Scientist: The target is a DUF2508 domain-containing protein from Anoxybacter fermentans: MIVERFKDLVYEYWNSSSEETVRLREEIEDAKKDWICAQNYFQNVTDPDLIDHAIYMLEAAEAKYTYLLKQARNSMIR

The starting binder is a nanobody: QVQLQESGGGLVQAGGSLRLSCAASGSDGIIRRMGWYRQAPGKQREFVAISFDDLTNYAGSVKGRFTISRDNAKNTVYLQMNSLEPEDTAVYYCNVVWEGIRYWGQGTQVTVSA

Backbone model:
């Protein structure tokens, strides 16, 4: 899972008390939930058009999650 | 631009197994979205299985019996078909989507005798 790959990098970020850090952490959790939702949708649709739709949802969620993790890393000291 | 070559079809008795392969060429990267459809005589083409990276999904009629897998180094998707039944008889088509364009293989015949 993409979350496990970044877990060590984000650990100190999750322990920060800055207001910006807390807010970004909430956005990352929301994006993770969106990705899990899209994964569940993909695994439960069989119509070819809905499969296409589910894959677009997965790609969008992946992009947002990746963007937010980059922002979290960039907002760490240094 | 992308070209697909299916193989692995044939005649098998009910309860038997077959493994289909579909090799994609002509892409300049890993194809993330590869799948299998089938069409029995007189019926519409129907979904069988899909792989998007390491995520998979299956039609209800094949779940538990069929397994889709992939080899990204070869841009190849496989369909392992176990516990075959006569109703699995069809032409099986490989399908990929690359850069927004859907590509179909020419199909491989699978025939399951009672």
């Amino acid at each position: 899972m993409i979350v496990e790959r970044f877990k060590d990098l984000v650990y100190e970020y999750w322990n920060s008390s800055s207001e910006e850090t807390v807010r970004l952490r909430e956005e990352i959790e929301d994006a993770k939930k969106d990705w899990i939702c899209a994964q569940n949708y993909f695994q439960n649709v069989t119509d070819p058009d809905l499969i296409d739709h589910a894959i677009y949802m997965l790609e969008a969620a992946e992009a947002k999650y990746t963007y937010l993790l980059k922002q979290a890393r960039n907002s760490m000291i240094r | 631009q992308v070209q697909l070559q299916e193989s692995g079809g044939g005649l098998v008795q009910a309860g038997g197994s077959l493994r289909l392969s579909c090799a994609a060429s002509g892409s300049d990267g890993i194809i993330r979205r590869m799948g299998w459809y089938r069409q029995a005589p007189g019926k519409q083409r129907e979904f069988v299985a899909i792989s998007f990276d390491d995520l998979t999904n299956y039609a209800g009629s094949v779940k538990g019996r069929f397994t889709i897998s992939r080899d990204n180094a070869k841009n190849t998707v496989y369909l392992q078909m176990n516990s075959l039944e006569p109703e699995d008889t069809a032409v099986y088509y490989c399908n990929v989507v690359w850069e927004g364009i859907r590509y179909w293989g020419q199909g491989t015949q699978v025939t399951v005798s009672a």

Where do they meet?

Colleague: At a mostly helical site, where the target's hydrophobic F42, I51, I55 and L58 lie alongside acidic D52, E59 and E62. Numbering is sequential along each chain, rather than by an antibody scheme. All structures and binding outcomes here are computed, not measured. Each variant is compared with the template, the best design so far.

Scientist: Up, down or flat: how does D54G affect binding?

Colleague: Flat, by prediction. Neither aspartate nor glycine at this CDR2 position keeps contact with the target, which probably explains why the lost charge matters little.

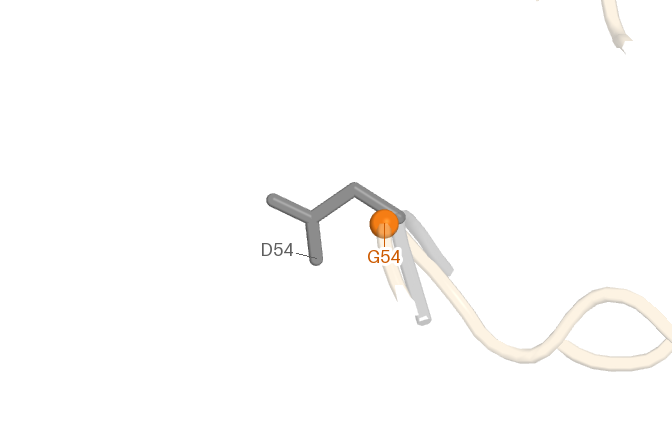
D54G is shown with the old residue gray and the new orange; target residues, blue in close-ups, are too distant to appear. These views use one predicted model apiece and draw its polar contacts as dashes; the text goes by what most predictions agree on, which may be fewer bonds.

Scientist: Does N57Y with R102N leave binding intact?

Colleague: No, predicted binding is impaired. In CDR2, N57 hydrogen-bonds to the backbone of target F42 and V45. Tyrosine adds packing against target V45 and I51 but keeps only the V45 bond. In CDR3, N102 loses the salt bridge to target D52. Either replacement could be responsible.

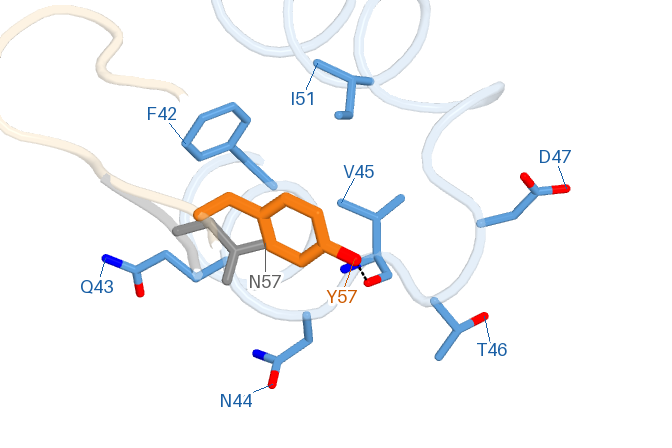
N57Y is shown with target F42, Q43, V45, I51 and their neighbours.

Scientist: Verdict on L55V?

Colleague: Neutral in the model. CDR2's L55 rests against target Q39, F42 and L58. The shorter valine trades L58 for target Q43, so a smaller hydrophobic residue seems tolerable, though it brings no advantage.

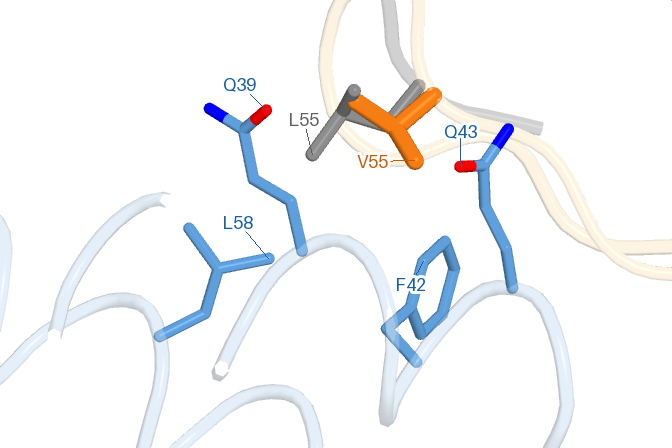
L55V is shown with target Q39, F42, Q43 and L58.

Scientist: I only have budget for variants that improve binding. Does R102K qualify?

Colleague: It qualifies; predicted binding goes up, and K102 enters the template. Both arginine and lysine form the salt bridge from CDR3 to target D52. Positive charge suits that partner, but the contacts don't explain the preference for lysine.

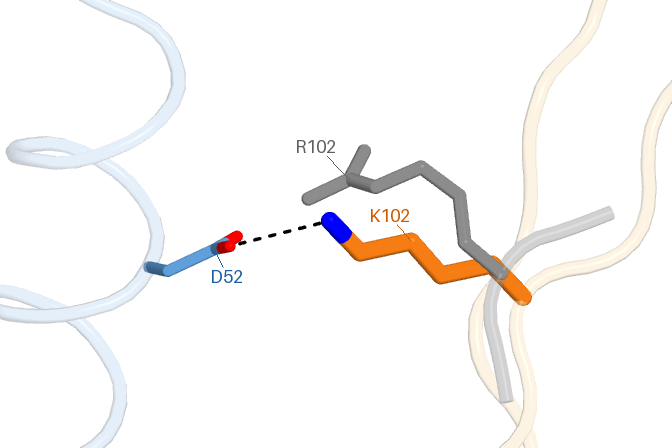
R102K is shown with target D52.

Scientist: What is the expected affinity change for R33Y with W98H?

Colleague: None to speak of is expected. In CDR1, tyrosine turns R33's salt bridge with target D52 into a hydrogen bond and still touches target I55. CDR3 position 98 has no lasting contact either way. The charge at binder position 33 looks dispensable.

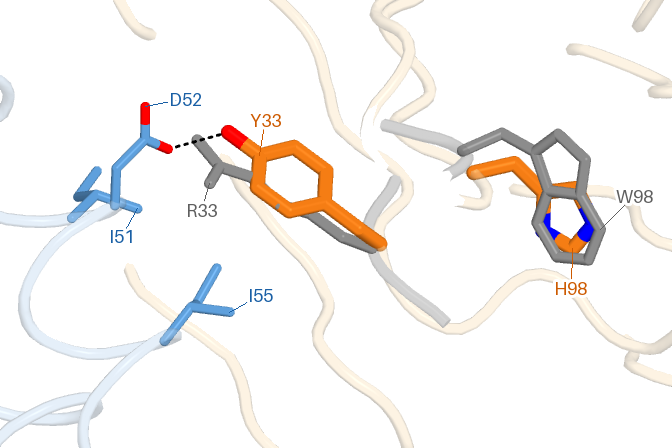
R33Y and W98H are shown with target I51, D52 and I55.

Scientist: Is binding up, down or flat with F52T?

Colleague: Down, by prediction. The ring of CDR2's F52 spans target F42, I55, L58 and E59. Small, polar threonine reaches only F42, probably leaving hydrophobic surface uncovered.

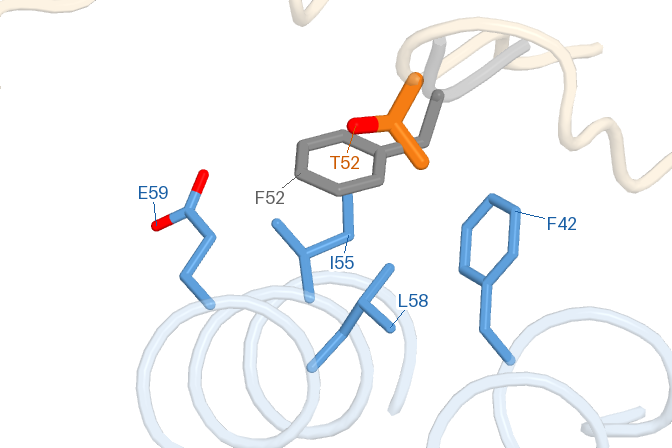
F52T is shown with target F42, I55, L58 and E59.

Scientist: Does R33G with F52A leave binding intact?

Colleague: No, modelled binding weakens. Glycine loses the bridge to target D52 and only grazes target I55, while alanine retains just target F42. Both replacements strip packing from I55, so their effects can't be separated here.

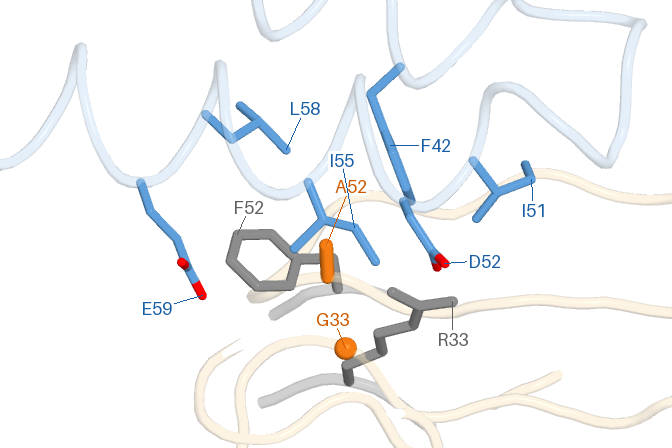
R33G and F52A are shown with target F42, I51, D52, I55, L58 and E59.

Scientist: Verdict on F52I?

Colleague: Strongly detrimental in the prediction. Isoleucine keeps target F42 and I55 but loses L58 and E59, and the binder shifts. Hydrophobicity alone apparently can't substitute for the reach of a flat ring.

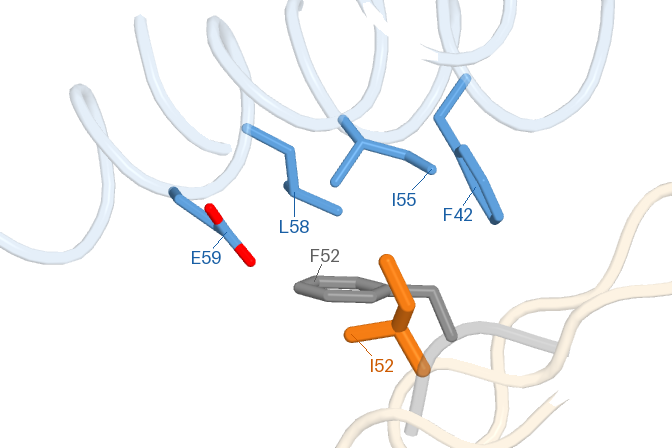
F52I is shown with target F42, I55, L58 and E59.

Scientist: Does L55W with T56L earn a place in my budget?

Colleague: It does; predicted binding goes up, and both CDR2 replacements join the template. Tryptophan keeps leucine's contacts with target Q39, F42 and L58, extends to target W35 and Q43, and hydrogen-bonds to Q39. A broad ring with an NH group suits this mix of hydrophobic and amide side chains. Binder position 56 only brushes target F42 and Q43, before and after. The contacts point toward tryptophan, but neither replacement is tested alone.

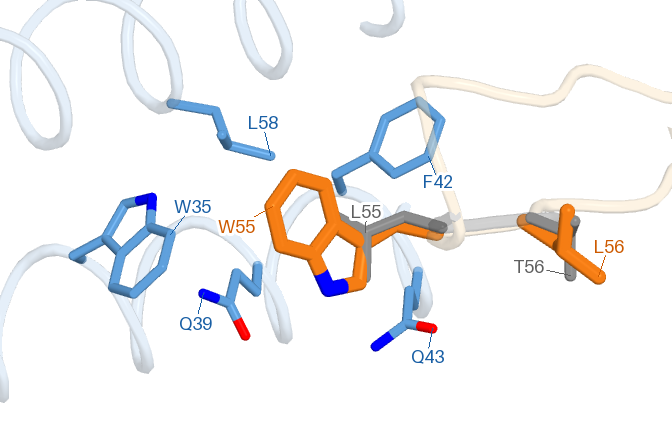
L55W and T56L are shown with target W35, Q39, F42, Q43 and L58.

Scientist: What affinity change is expected for D54G on this template?

Colleague: Essentially none is predicted. Even beside the new tryptophan, neither residue engages the target steadily, and the template keeps D54.

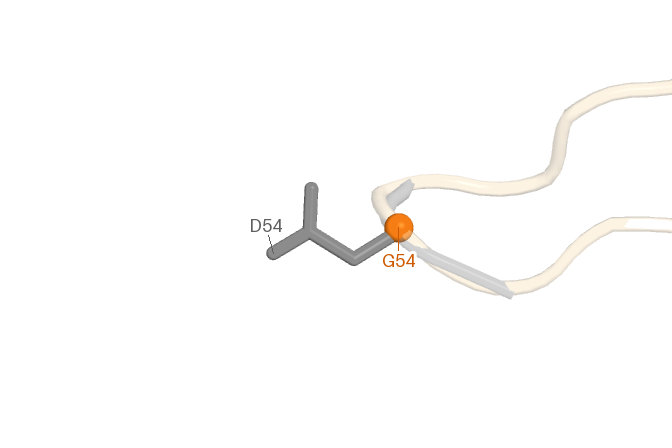
D54G is shown with no target residue near enough to draw.

Scientist: Up, down or flat for R32V?

Colleague: Flat, as modelled. CDR1's R32 forms a salt bridge with target E62, whereas valine lies against target Y65 in a different binding pose. Because the arrangement changes, this doesn't show that the original pose can spare the bridge. R32 stays.

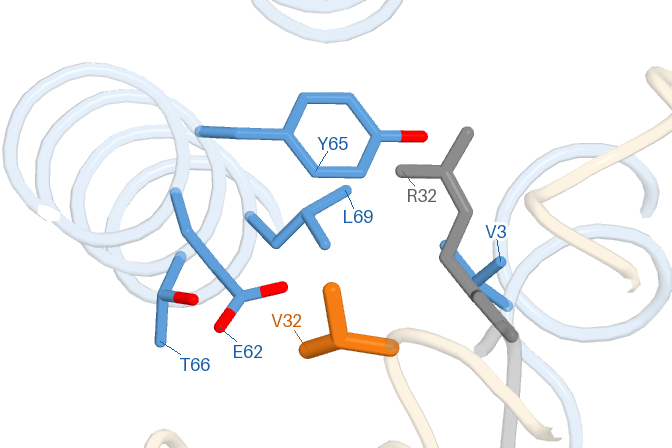
R32V is shown with the old binder laid onto the new pose, near target V3, E62, Y65, T66 and L69.

Scientist: Does I50L with W55H leave binding intact?

Colleague: No, predicted binding falls sharply. At CDR2 position 50, leucine keeps target F42 but exchanges target I51 for I55. Histidine, smaller than tryptophan, loses target W35 and L58 and the hydrogen bond to Q39. Poorer fit at either position could account for the drop.

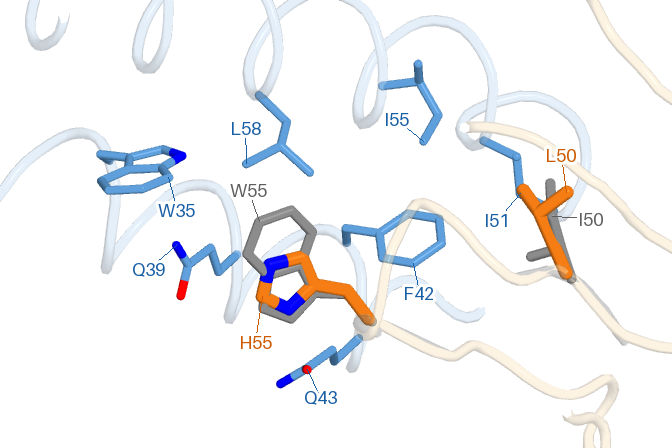
I50L and W55H are shown with target W35, Q39, F42, Q43, I51, I55 and L58.

Scientist: Verdict on R32K?

Colleague: Strongly detrimental, by prediction. Lysine keeps the charge but not the bridge to target E62, perhaps because it lacks arginine's reach and forked tip. Binder I50 also loses target I51, and binder W55 loses its hydrogen bond to target Q39. The same exchange is favored at binder position 102, so whether it is conservative depends on the site.

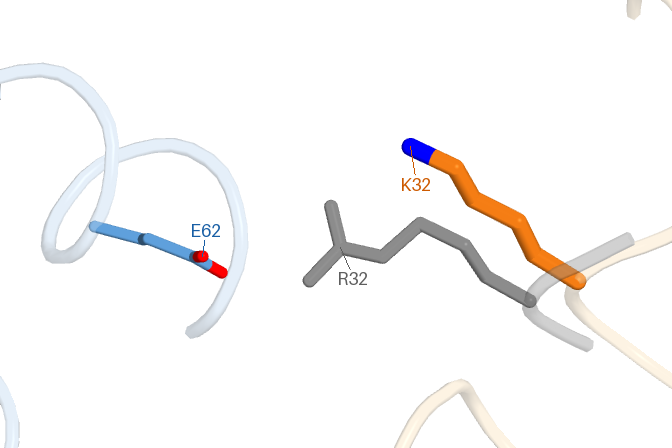
R32K is shown with target E62.

Scientist: Does F52V qualify for my budget?

Colleague: It doesn't; computed binding goes far down. Like isoleucine, valine touches target F42 and I55 but misses L58 and E59, again suggesting that a short, branched side chain covers too little.

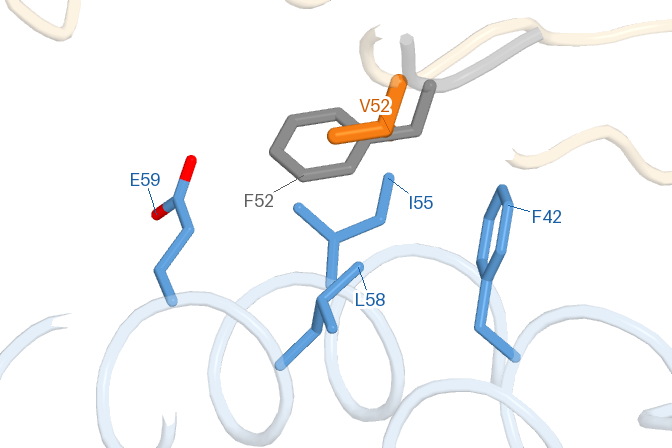
F52V is shown with target F42, I55, L58 and E59.

Scientist: What is the expected affinity change for R32Y with L56I?

Colleague: A large predicted decrease. Tyrosine removes the charge that pairs with target E62, while binder L56 has only glancing contacts to lose. The variant can't be placed reliably, so its contacts and the cause remain uncertain.

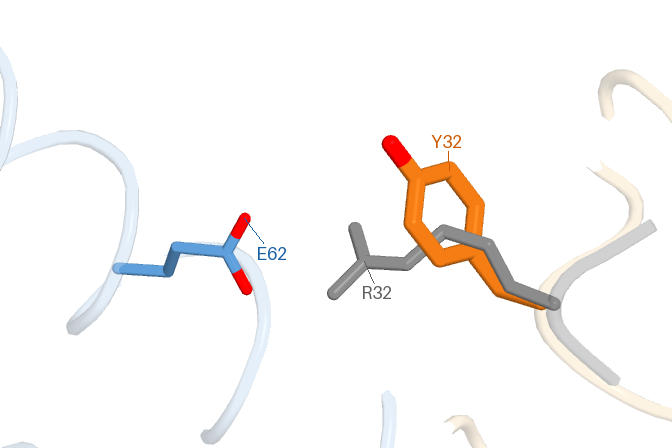
R32Y is shown near target E62, with the variant laid onto the template's pose.

Scientist: Up, down or flat for F52I on the current template?

Colleague: Far down in the prediction. Phenylalanine's packing across target F42, I55, L58 and E59 gives way to a complex too uncertain to interpret. Having W55 in the binder apparently doesn't compensate.

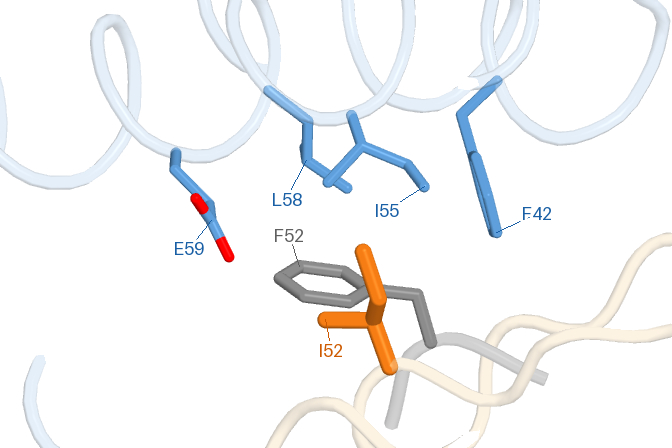
F52I is shown with target F42, I55, L58 and E59.

Scientist: Does I50Q with F52N leave binding intact?

Colleague: No, modelled binding is severely impaired. Both CDR2 residues normally cover the hydrophobic patch around target F42, where polar amides would plausibly be costly to bury. No dependable pose emerges to check that inference.

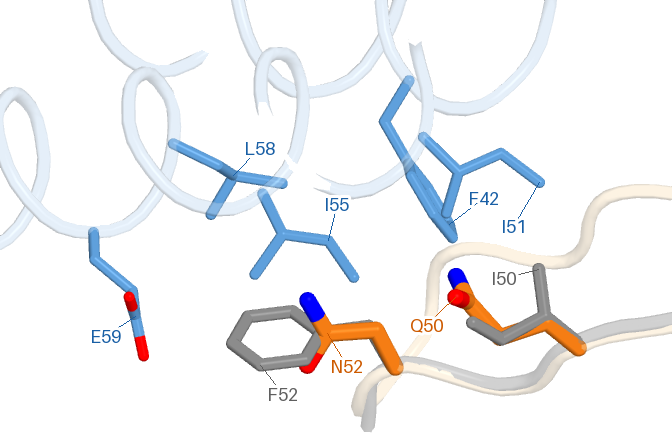
I50Q and F52N are shown with the variant laid onto the template's pose, near target F42, I51, I55, L58 and E59.

Scientist: Verdict on R33I?

Colleague: Beneficial by prediction, so I33 joins the template. This CDR1 replacement gives up the salt bridge to target D52 and keeps the packing against target I55. A compact hydrophobic residue may fit there better than arginine or tyrosine, while binder K102 still pairs with D52.

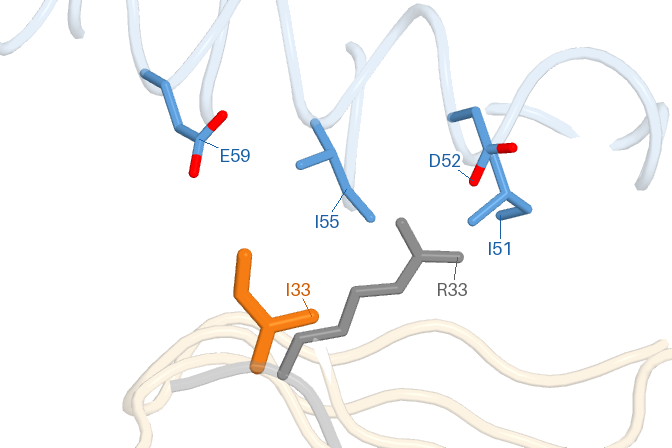
R33I is shown with target I51, D52, I55 and E59.

Scientist: Does I50W qualify for the budget?

Colleague: It doesn't; predicted binding drops steeply. Binder I50 nestles against target F42 and I51, and tryptophan may be too bulky for that space. With no trustworthy placement of the variant, crowding is only a guess.

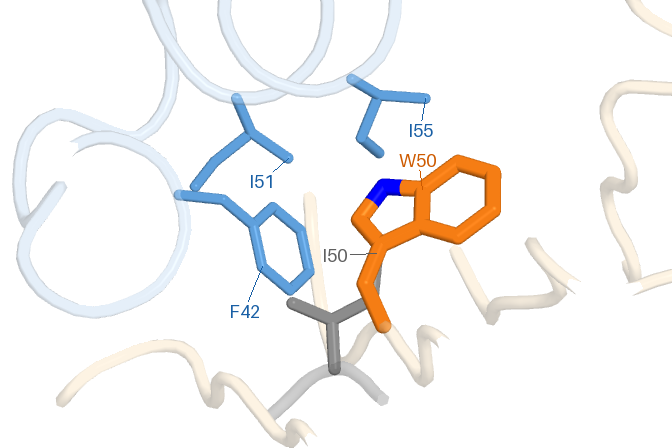
I50W is shown with target F42, I51 and I55.

Scientist: Which design is best overall?

Colleague: The one carrying R33I, L55W, T56L and R102K, with a confidently modelled interface and far better predicted binding than the start: QVQLQESGGGLVQAGGSLRLSCAASGSDGIIRIMGWYRQAPGKQREFVAISFDDWLNYAGSVKGRFTISRDNAKNTVYLQMNSLEPEDTAVYYCNVVWEGIKYWGQGTQVTVSA

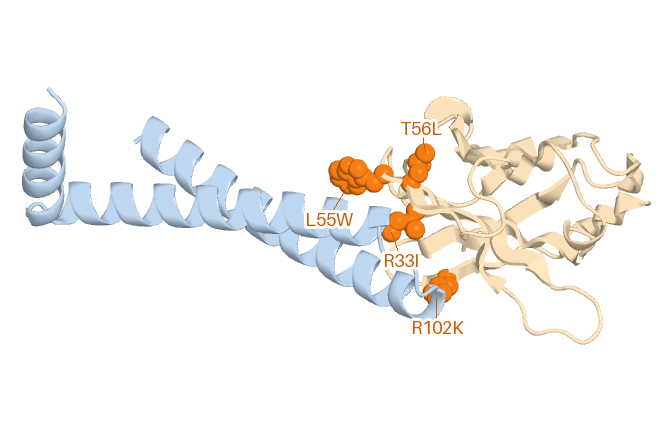
The final complex shows the target in pale blue and the binder in pale orange, with the side chains changed by R33I, L55W, T56L and R102K as orange spheres.

Scientist: So what does this target want from a binder?

Colleague: The predictions favor broad hydrophobic coverage, mainly from CDR2. That means aromatic F52 across target F42, I55, L58 and E59, and I50 against target F42 and I51. They also favor W55, introduced with L56, reaching target W35, although its hydrogen bond to target Q39 is absent from the final model. Around that core, binder I33 meets target I55, framework F47 covers target P48 and I51, and binder N57 bonds to the backbone of target F42 and V45.

Two positive charges complete the favored interface: binder R32 for target E62, and binder K102 for target D52. In the binder, the predictions argue against smaller nonaromatic residues at 52, tryptophan at 50 and lysine at 32. Paired replacements also suggest caution about making 50 polar, putting histidine at 55, enlarging 57 or removing the charge at 102.